The target is the sensory/regulatory protein RpfC from Prochlorococcus, possibly a single domain of it. The site is mostly helical, with acidic side chains beside a hydrophobic patch and an arginine. The binder is an antibody Fv whose heavy chain (HC) and light chain (LC) are each numbered sequentially. Structures and outcomes alike are computed rather than measured, so every statement about binding is a prediction.

Target sequence: MNQTNSHNHIEKSGKTHPLTVAIVDDDPRVRELLKEEIQDEGHHVLSFESAETFLDNSSLESIDLVLLDLMMPGMNGLECLQQLHRQACHDKLPRIVVVSALSDPSKQRQVLEAGAESYVIKPDLFERLPTLLNGSTP

Starting design: VH: QVQLQQWGAGLLKPSETLSLTCAVYGVSGKLPRWYWIRQPPGKGLEWIGEISRKGRTKYNPSLKSRVTISVDTSKNQFSLKLSSVTAADTAVYYCARLRILLEQGSFGIIDIWGQGTMVTVSS VL: DIQMTQSPSSLSASVGDRVTITCRASQSISSKLNWYQQKPGKAPKLLIYAASSLQSGVPSRFSGSGSGTDFTLTISSLQPEDFATYYCQQDYILPVTFGQGTKLEIK

Backbone model:
């Protein structure tokens, strides 16, 4: 029973709080498509072609959300996630969502134990994206 | 289960503007984007451009100066305008649905086509 | 622009024959190639995507192979309903481009 529904249309755009989202994925077409979809929702995007180039970015405190591909050449997404926790102060780590082409329960468990907010398979990512961008609490 | 139906004037004079509309019926999927494609008589297919649910467009550079694609989400329709037509624009025009498979890196799969509209530009 | 070249431009074959159509890209497109069938007066229909993935509802006699620049569509046992024009299409970079078509005639 919703007693406080008087605020259901205060915001016309619903985008008073733009996020900065980092995309870490080795496929340039995936980066371009995700960038377009996220920008269309009113957010800023930084894109990185590798885990290594992402980790060299000293501006983690300016990033609200990371979409981190699991399978990349060189450092993979799990290794990247583990390295992020070693480098960052506790108060400065962005939300991290690991994305993968395939469902893998073992990898899902590993990334969640390493501190990812969630594990999302790429076929589901665009359906999940509005929820991820609105920052709903788990 | 998704169907595309298209309509518009099929006979134009040179310098007129081609205008076609495509209506979307059924459940459109997770991330619908739409194409316009044309096929001159007896020839191959040419991509005209794409439009996203939010109205973001991309156009073939060969046509970009003359083409406008738009979407009306309230009607589940999208449209094509091509200005300053000539006989070279005579073709069957198709609207089509783009399927995106992030997991396979495939972003231009055309899985559903409209019935086509023959547009003839007279002399 | 990536140019797509199909071979042959046309061919005739009998019911039951194995038919092979090729498509060559002017540069590597990885596996980002799709195949379409078009019958006279009809819109094209997707057969194969991502070089080798069979679209739902397409008979298993159709198959695709290749990567890089050279791709093949195969019909393992030709049926009367298979005569049509076949197109390849790359979706590696914009503008997406199509091959010129291969007309398959029954005879």
């Amino acid at each position: 029973m919703n007693q406080t529904n008087s605020h259901n249309h205060i915001e016309k755009s619903g985008k008073t709080h733009p996020l900065t989202v980092a995309i870490v994925d080795d496929d340039p077409r995936v980066r371009e498509l995700l960038k377009e979809e996220i920008q269309d929702e009113g957010h800023h995007v930084l894109s990185f072609e590798s885990a290594e180039t992402f980790l060299d970015n000293s501006s983690l405190e300016s990033i609200d959300l990371v979409l981190l591909d699991l399978m990349m050449p060189g450092m993979n997404g799990l290794e990247c996630l583990q390295q992020l926790h070693r480098q960052a102060c506790h108060d400065k780590l962005p939300r991290i969502v690991v994305v993968s082409a395939l469902s893998d329960p073992s990898k899902q468990r590993q990334v969640l134990e390493a501190g990812a907010e969630s594990y999302v398979i790429k076929p589901d990512l665009f359906e999940r994206l509005p929820t991820l961008l609105n920052g709903s609490t788990p | 289960q998704v169907q595309l139906q298209q309509w518009g004037a099929g006979l134009l004079k040179p310098s007129e503007t081609l205008s076609l509309t495509c209506a979307v019926y059924g459940v459109s999927g997770k991330l619908p984007r739409w194409y316009w494609i044309r096929q001159p008589p007896g020839k191959g297919l040419e991509w005209i451009g794409e439009i996203s649910r939010k109205g973001r467009t991309k156009y073939n550079p060969s046509l970009k100066s003359r083409v406008t694609i738009s979407v009306d989400t309230s009607k589940n329709q999208f449209s094509l305008k091509l200005s300053s037509v000539t006989a070279a624009d005579t073709a069957v025009y198709y609207c089509a649905r783009l399927r995106i498979l992030l997991e396979q890196g495939s972003f231009g799969i055309i899985d559903i086509w409209g019935q086509g509209t023959m547009v003839t530009v007279s002399s | 622009d990536i140019q797509m070249t199909q071979s042959p431009s046309s061919l005739s074959a009998s019911v039951g024959d194995r038919v092979t159509i090729t498509c060559r890209a002017s540069q590597s497109i990885s596996s980002k190639l799709n195949w379409y069938q078009q019958k006279p007066g009809k819109a094209p229909k997707l057969l194969i995507y991502a070089a080798s993935s069979l679209q739902s509802g397409v008979p298993s006699r159709f198959s695709g192979s290749g990567s890089g620049t050279d791709f093949t569509l195969t019909i393992s046992s030709l049926q009367p309903e298979d005569f049509a024009t076949y197109y390849c299409q790359q979706d590696y970079i914009l503008p997406v481009t199509f091959g010129q078509g291969t007309k398959l005639e029954i005879k």

Each round modifies the incumbent, the best design so far, and is judged against it. Residues marked HC or LC belong to the antibody, and all others to the target.

The first round pairs HC Arg33 to Phe with LC Lys32 to Glu. The arginine forms salt bridges with Glu36 and Glu37, and the lysine with Asp27. Predicted binding is far weaker, and no reliable pose emerges. Removing one positive charge and reversing another probably spoils the match to this acidic surface, though their effects cannot be separated.

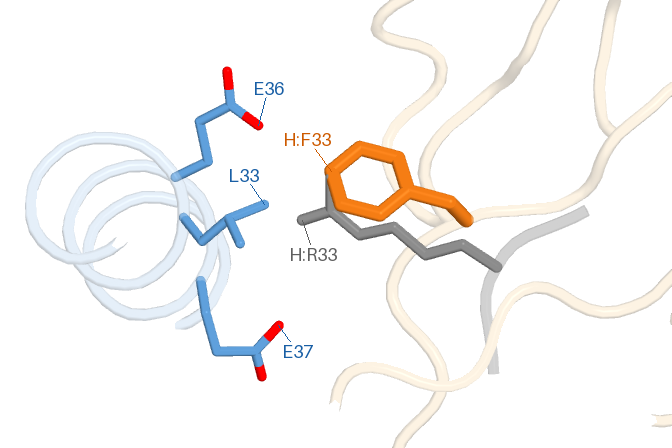
HC Arg33 to Phe near Leu33, Glu36 and Glu37, with the old side chain gray, the new one orange and target residues blue. Throughout, dashed lines are the polar contacts of just the one model drawn; the text counts only contacts that most of the models share.

Next come HC Glu103 to Ile and LC Tyr92 to Phe. The glutamate rests against Ala101 and Pro123, while the tyrosine's backbone hydrogen-bonds to Arg29. The pair is predicted to improve binding and becomes the incumbent. HC Ile103 only grazes the same neighbors, and LC Phe92 lies against Pro28. The pose shifts: Arg29 gains a hydrogen bond from HC Tyr35 and salt bridges with HC Glu50 and LC Asp91, while HC Lys54 leaves Asp40 and Glu41. Better pairing of Arg29 may explain the gain, but neither substitution can be credited alone.

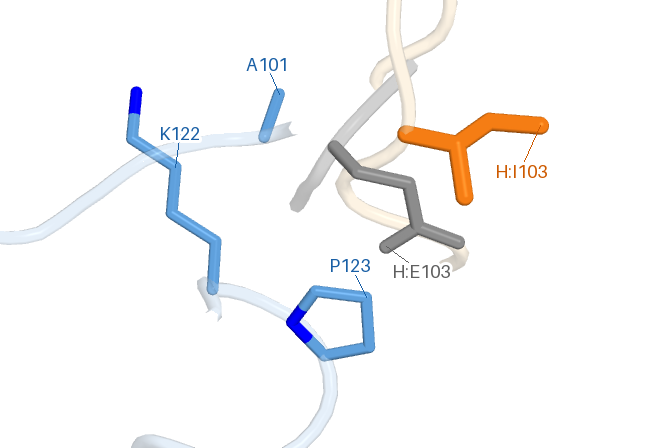
HC Glu103 to Ile beside Ala101, Lys122 and Pro123.

Round three combines HC Arg33 to Ser with HC Tyr35 to Asn. In the incumbent, these positions provide a salt bridge to Glu37 and a hydrogen bond to Arg29, respectively. The variant scores far below it and cannot be placed with confidence. Both replacements are polar, but probably too short to reach the old partners.

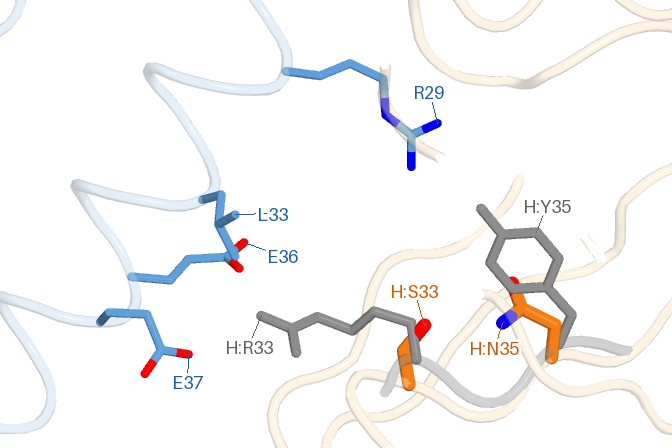
HC Arg33 to Ser and HC Tyr35 to Asn, laid onto the incumbent's pose near Arg29, Leu33, Glu36 and Glu37.

LC Phe92 to Thr replaces the ring lying against Pro28 with a small polar side chain. This substitution is expected to enhance affinity and is carried forward. The threonine only brushes Arg29, but the backbone of LC Asp91 now hydrogen-bonds to that arginine. The HC Glu50 salt bridge and some packing on Pro28 and Val30 are lost. Less bulk may let the loop settle around Arg29, although the contacts alone do not clearly account for the gain.

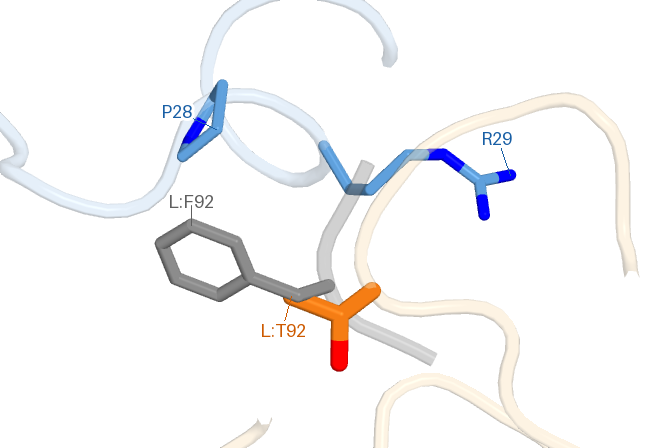
LC Phe92 to Thr beside Pro28 and Arg29.

HC Leu101 to Ser changes a residue that makes only glancing contact with Pro123. Predicted binding is much weaker. The serine has no lasting target contact, and LC Leu94 comes away from Arg29, although HC Ile100 gains Phe126. So little direct contact is lost that the leucine may serve mainly to shape the third HC loop.

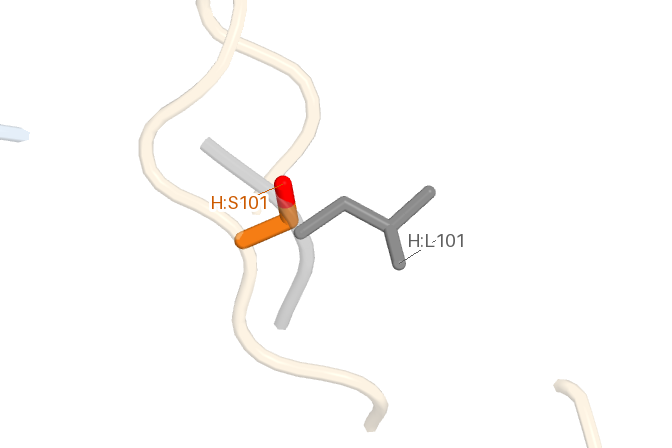
HC Leu101 to Ser, with no target residue close enough to draw.

In round six, LC Lys32 to Asn alters the salt-bridge partner of Asp27. The change is expected to reduce affinity sharply. The asparagine finds no steady partner, and the pose shifts. A long, positive side chain appears to matter here, consistent with the first round.

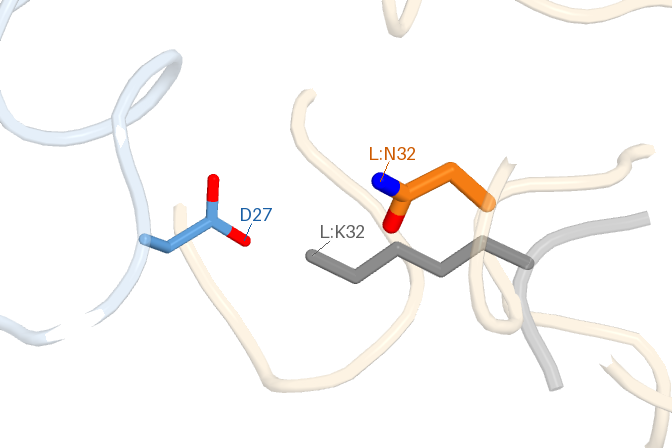
LC Lys32 to Asn opposite Asp27.

LC Asp91 to Tyr changes the residue whose backbone hydrogen-bonds to Arg29. It is predicted to impair binding severely, and no dependable pose is found. A backbone bond could in principle survive, so crowding by the ring or the loss of negative charge near Arg29 is a plausible cause.

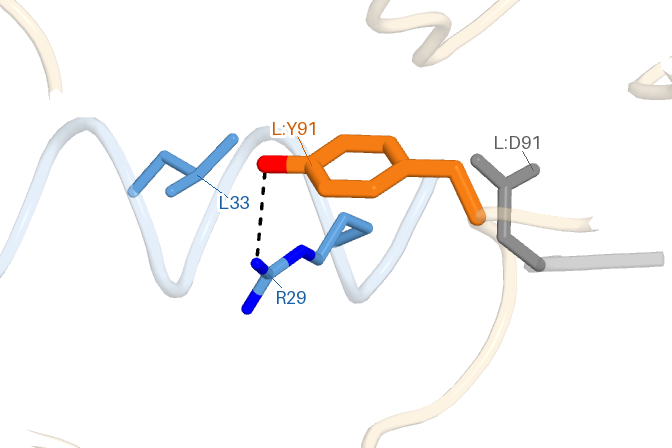
LC Asp91 to Tyr near Arg29 and Leu33.

Round eight joins HC Leu102 to Ile with LC Leu94 to Arg. The HC leucine nestles against Leu33, Lys122 and Phe126, and the LC leucine against Arg29. The variant scores far below the incumbent, with its placement uncertain. The new arginine may repel Arg29, and isoleucine's branching near the backbone may fit the hydrophobic patch poorly; either could be responsible.

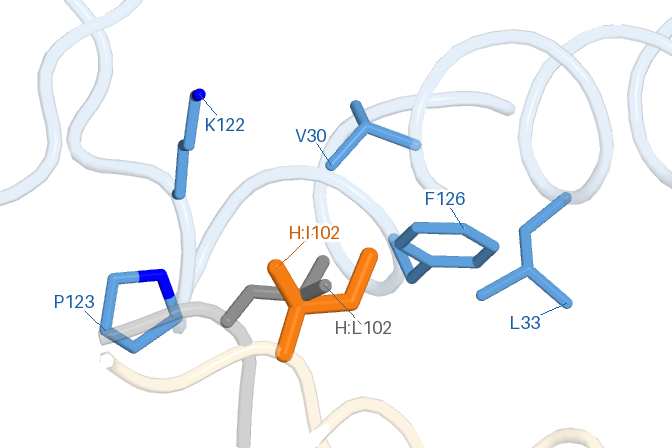
HC Leu102 to Ile among Val30, Leu33, Lys122, Pro123 and Phe126.

HC Leu101 to Asp puts a charge where the leucine skims Pro123. Predicted binding is far weaker. The aspartate makes no steady contact, and neighboring HC Leu102 loses Leu33, despite new packing elsewhere on Ala101 and Val30. Together with the serine result, this suggests that the loop needs hydrophobic bulk here.

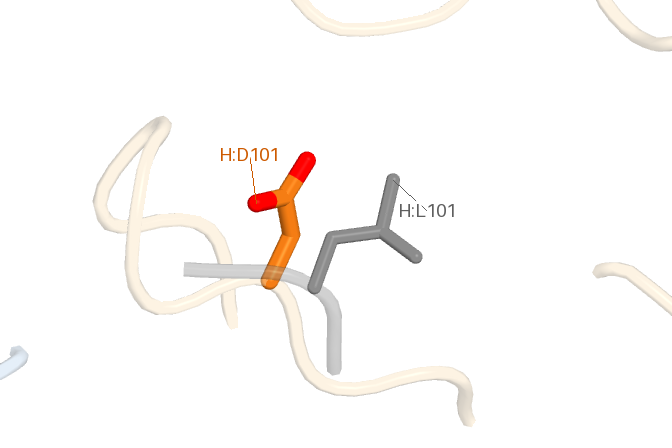
HC Leu101 to Asp, with no target residue within drawing range.

LC Leu94 to Ser shortens the side chain lying against Arg29. The substitution is expected to reduce affinity. Serine scarcely reaches the arginine, so leucine probably contributes by covering the nonpolar part of that long side chain.

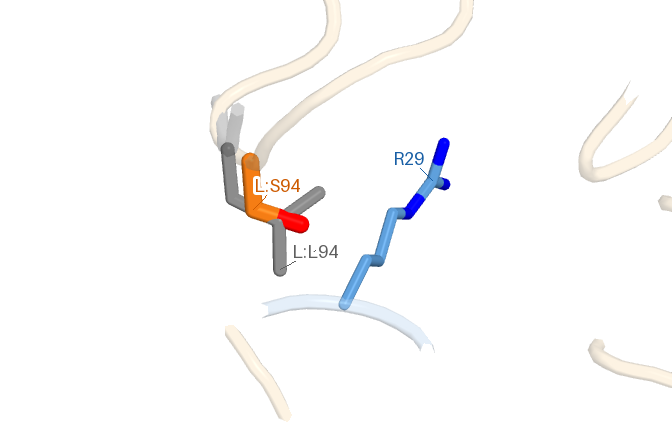
LC Leu94 to Ser beside Arg29.

Round eleven couples HC Leu31 to Arg with LC Leu94 to Phe. The former leucine contacts Glu37 and Phe126, and the latter Arg29. The combination scores below the incumbent. HC Arg31 forms salt bridges with Glu37 and Glu41, but no longer packs against Phe126. LC Phe94 holds no steady contact, and HC Lys58 comes close to the like-charged Arg29. The new ion pairs apparently do not offset these costs, though neither substitution is tested alone.

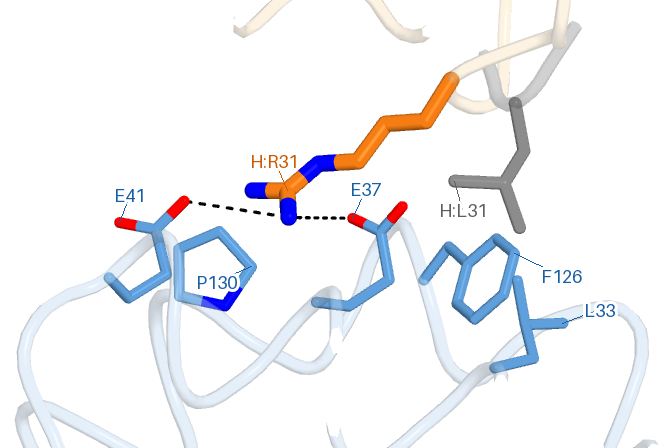
HC Leu31 to Arg near Leu33, Glu37, Glu41, Phe126 and Pro130.

HC Leu102 to Phe is then paired with HC Phe107 to Tyr. The leucine touches Leu33, Lys122 and Phe126, and the phenylalanine Arg29 and Leu33. The pair is predicted to impair binding greatly. HC Phe102 extends to Val30 and Pro123, while HC Tyr107 keeps Arg29 but loses Leu33. HC Arg33 loses its bridge to Glu36, and HC Arg53 gains one to Glu37. The larger ring or the added hydroxyl may disturb a close fit, even as some contacts broaden.

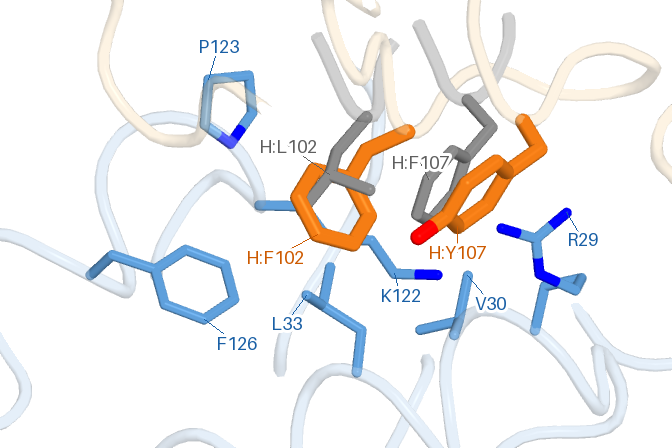
HC Leu102 to Phe and HC Phe107 to Tyr against Arg29, Val30, Leu33, Lys122, Pro123 and Phe126.

Round thirteen brings HC Arg33 to Tyr and HC Lys58 to Tyr. The arginine bridges to Glu36 and Glu37, and the lysine to Glu32 and Glu36. Predicted binding is much weaker, with no trustworthy pose. Tyrosine can donate a hydrogen bond, but probably cannot replace positive charge against these clustered glutamates.

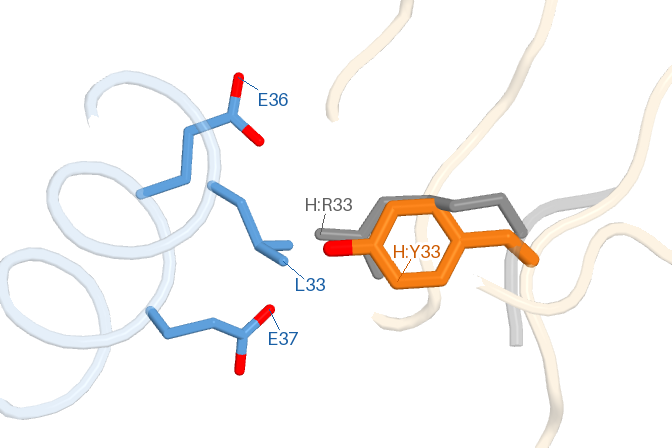
HC Arg33 to Tyr, laid onto the incumbent's pose near Leu33, Glu36 and Glu37.

HC Glu50 to Asp keeps the charge but shortens a side chain that just reaches Arg29. It is expected to reduce affinity. The aspartate has no steady target contact, and HC Arg33 loses its bridge to Glu37. Glutamate's extra length may help organize the nearby charges.

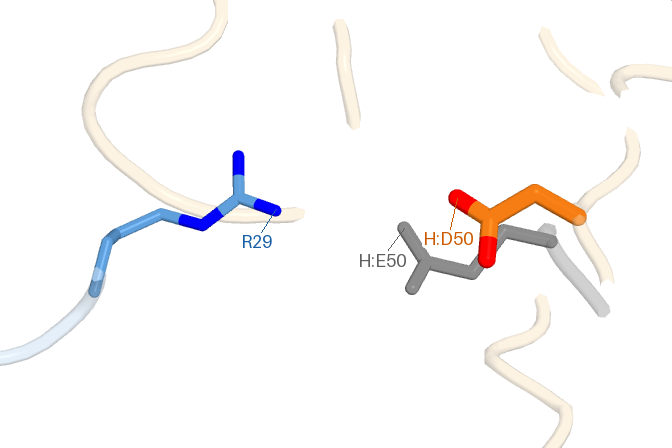
HC Glu50 to Asp near Arg29.

The best design overall comes from round four and carries HC Glu103 to Ile and LC Tyr92 to Thr, the latter reached by way of Phe. It scores far above the starting design, and its modeled interface is moderately confident.

Final design: VH: QVQLQQWGAGLLKPSETLSLTCAVYGVSGKLPRWYWIRQPPGKGLEWIGEISRKGRTKYNPSLKSRVTISVDTSKNQFSLKLSSVTAADTAVYYCARLRILLIQGSFGIIDIWGQGTMVTVSS VL: DIQMTQSPSSLSASVGDRVTITCRASQSISSKLNWYQQKPGKAPKLLIYAASSLQSGVPSRFSGSGSGTDFTLTISSLQPEDFATYYCQQDTILPVTFGQGTKLEIK

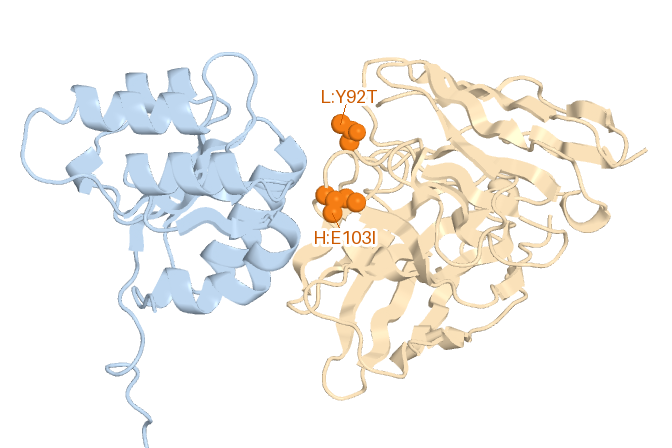
The final complex, with the target pale blue, the binder pale orange and side chains that differ from the start as orange spheres.

The predictions favor long, positive side chains facing the target's acids: LC Lys32 at Asp27, and HC Arg33 and HC Lys58 along Glu32, Glu36 and Glu37. HC Arg56 and HC Lys30 also pair with Asp40 and Glu127, though neither is varied. The patch around Leu33 and Phe126 appears to suit the nonpolar HC Leu31, HC Leu102 and HC Phe107, with HC Leu101 probably supporting the loop. Around Arg29, the models prefer LC Asp91, LC Leu94, the full length of HC Glu50, and threonine over phenylalanine at LC 92. They argue against removing the paired positive charges, placing small polar residues at HC 101 or LC 94, and adding bulk at LC 91. Evidence against enlarging HC 102 and HC 107, or adding positive charge beside Arg29, comes only from paired substitutions and is less certain.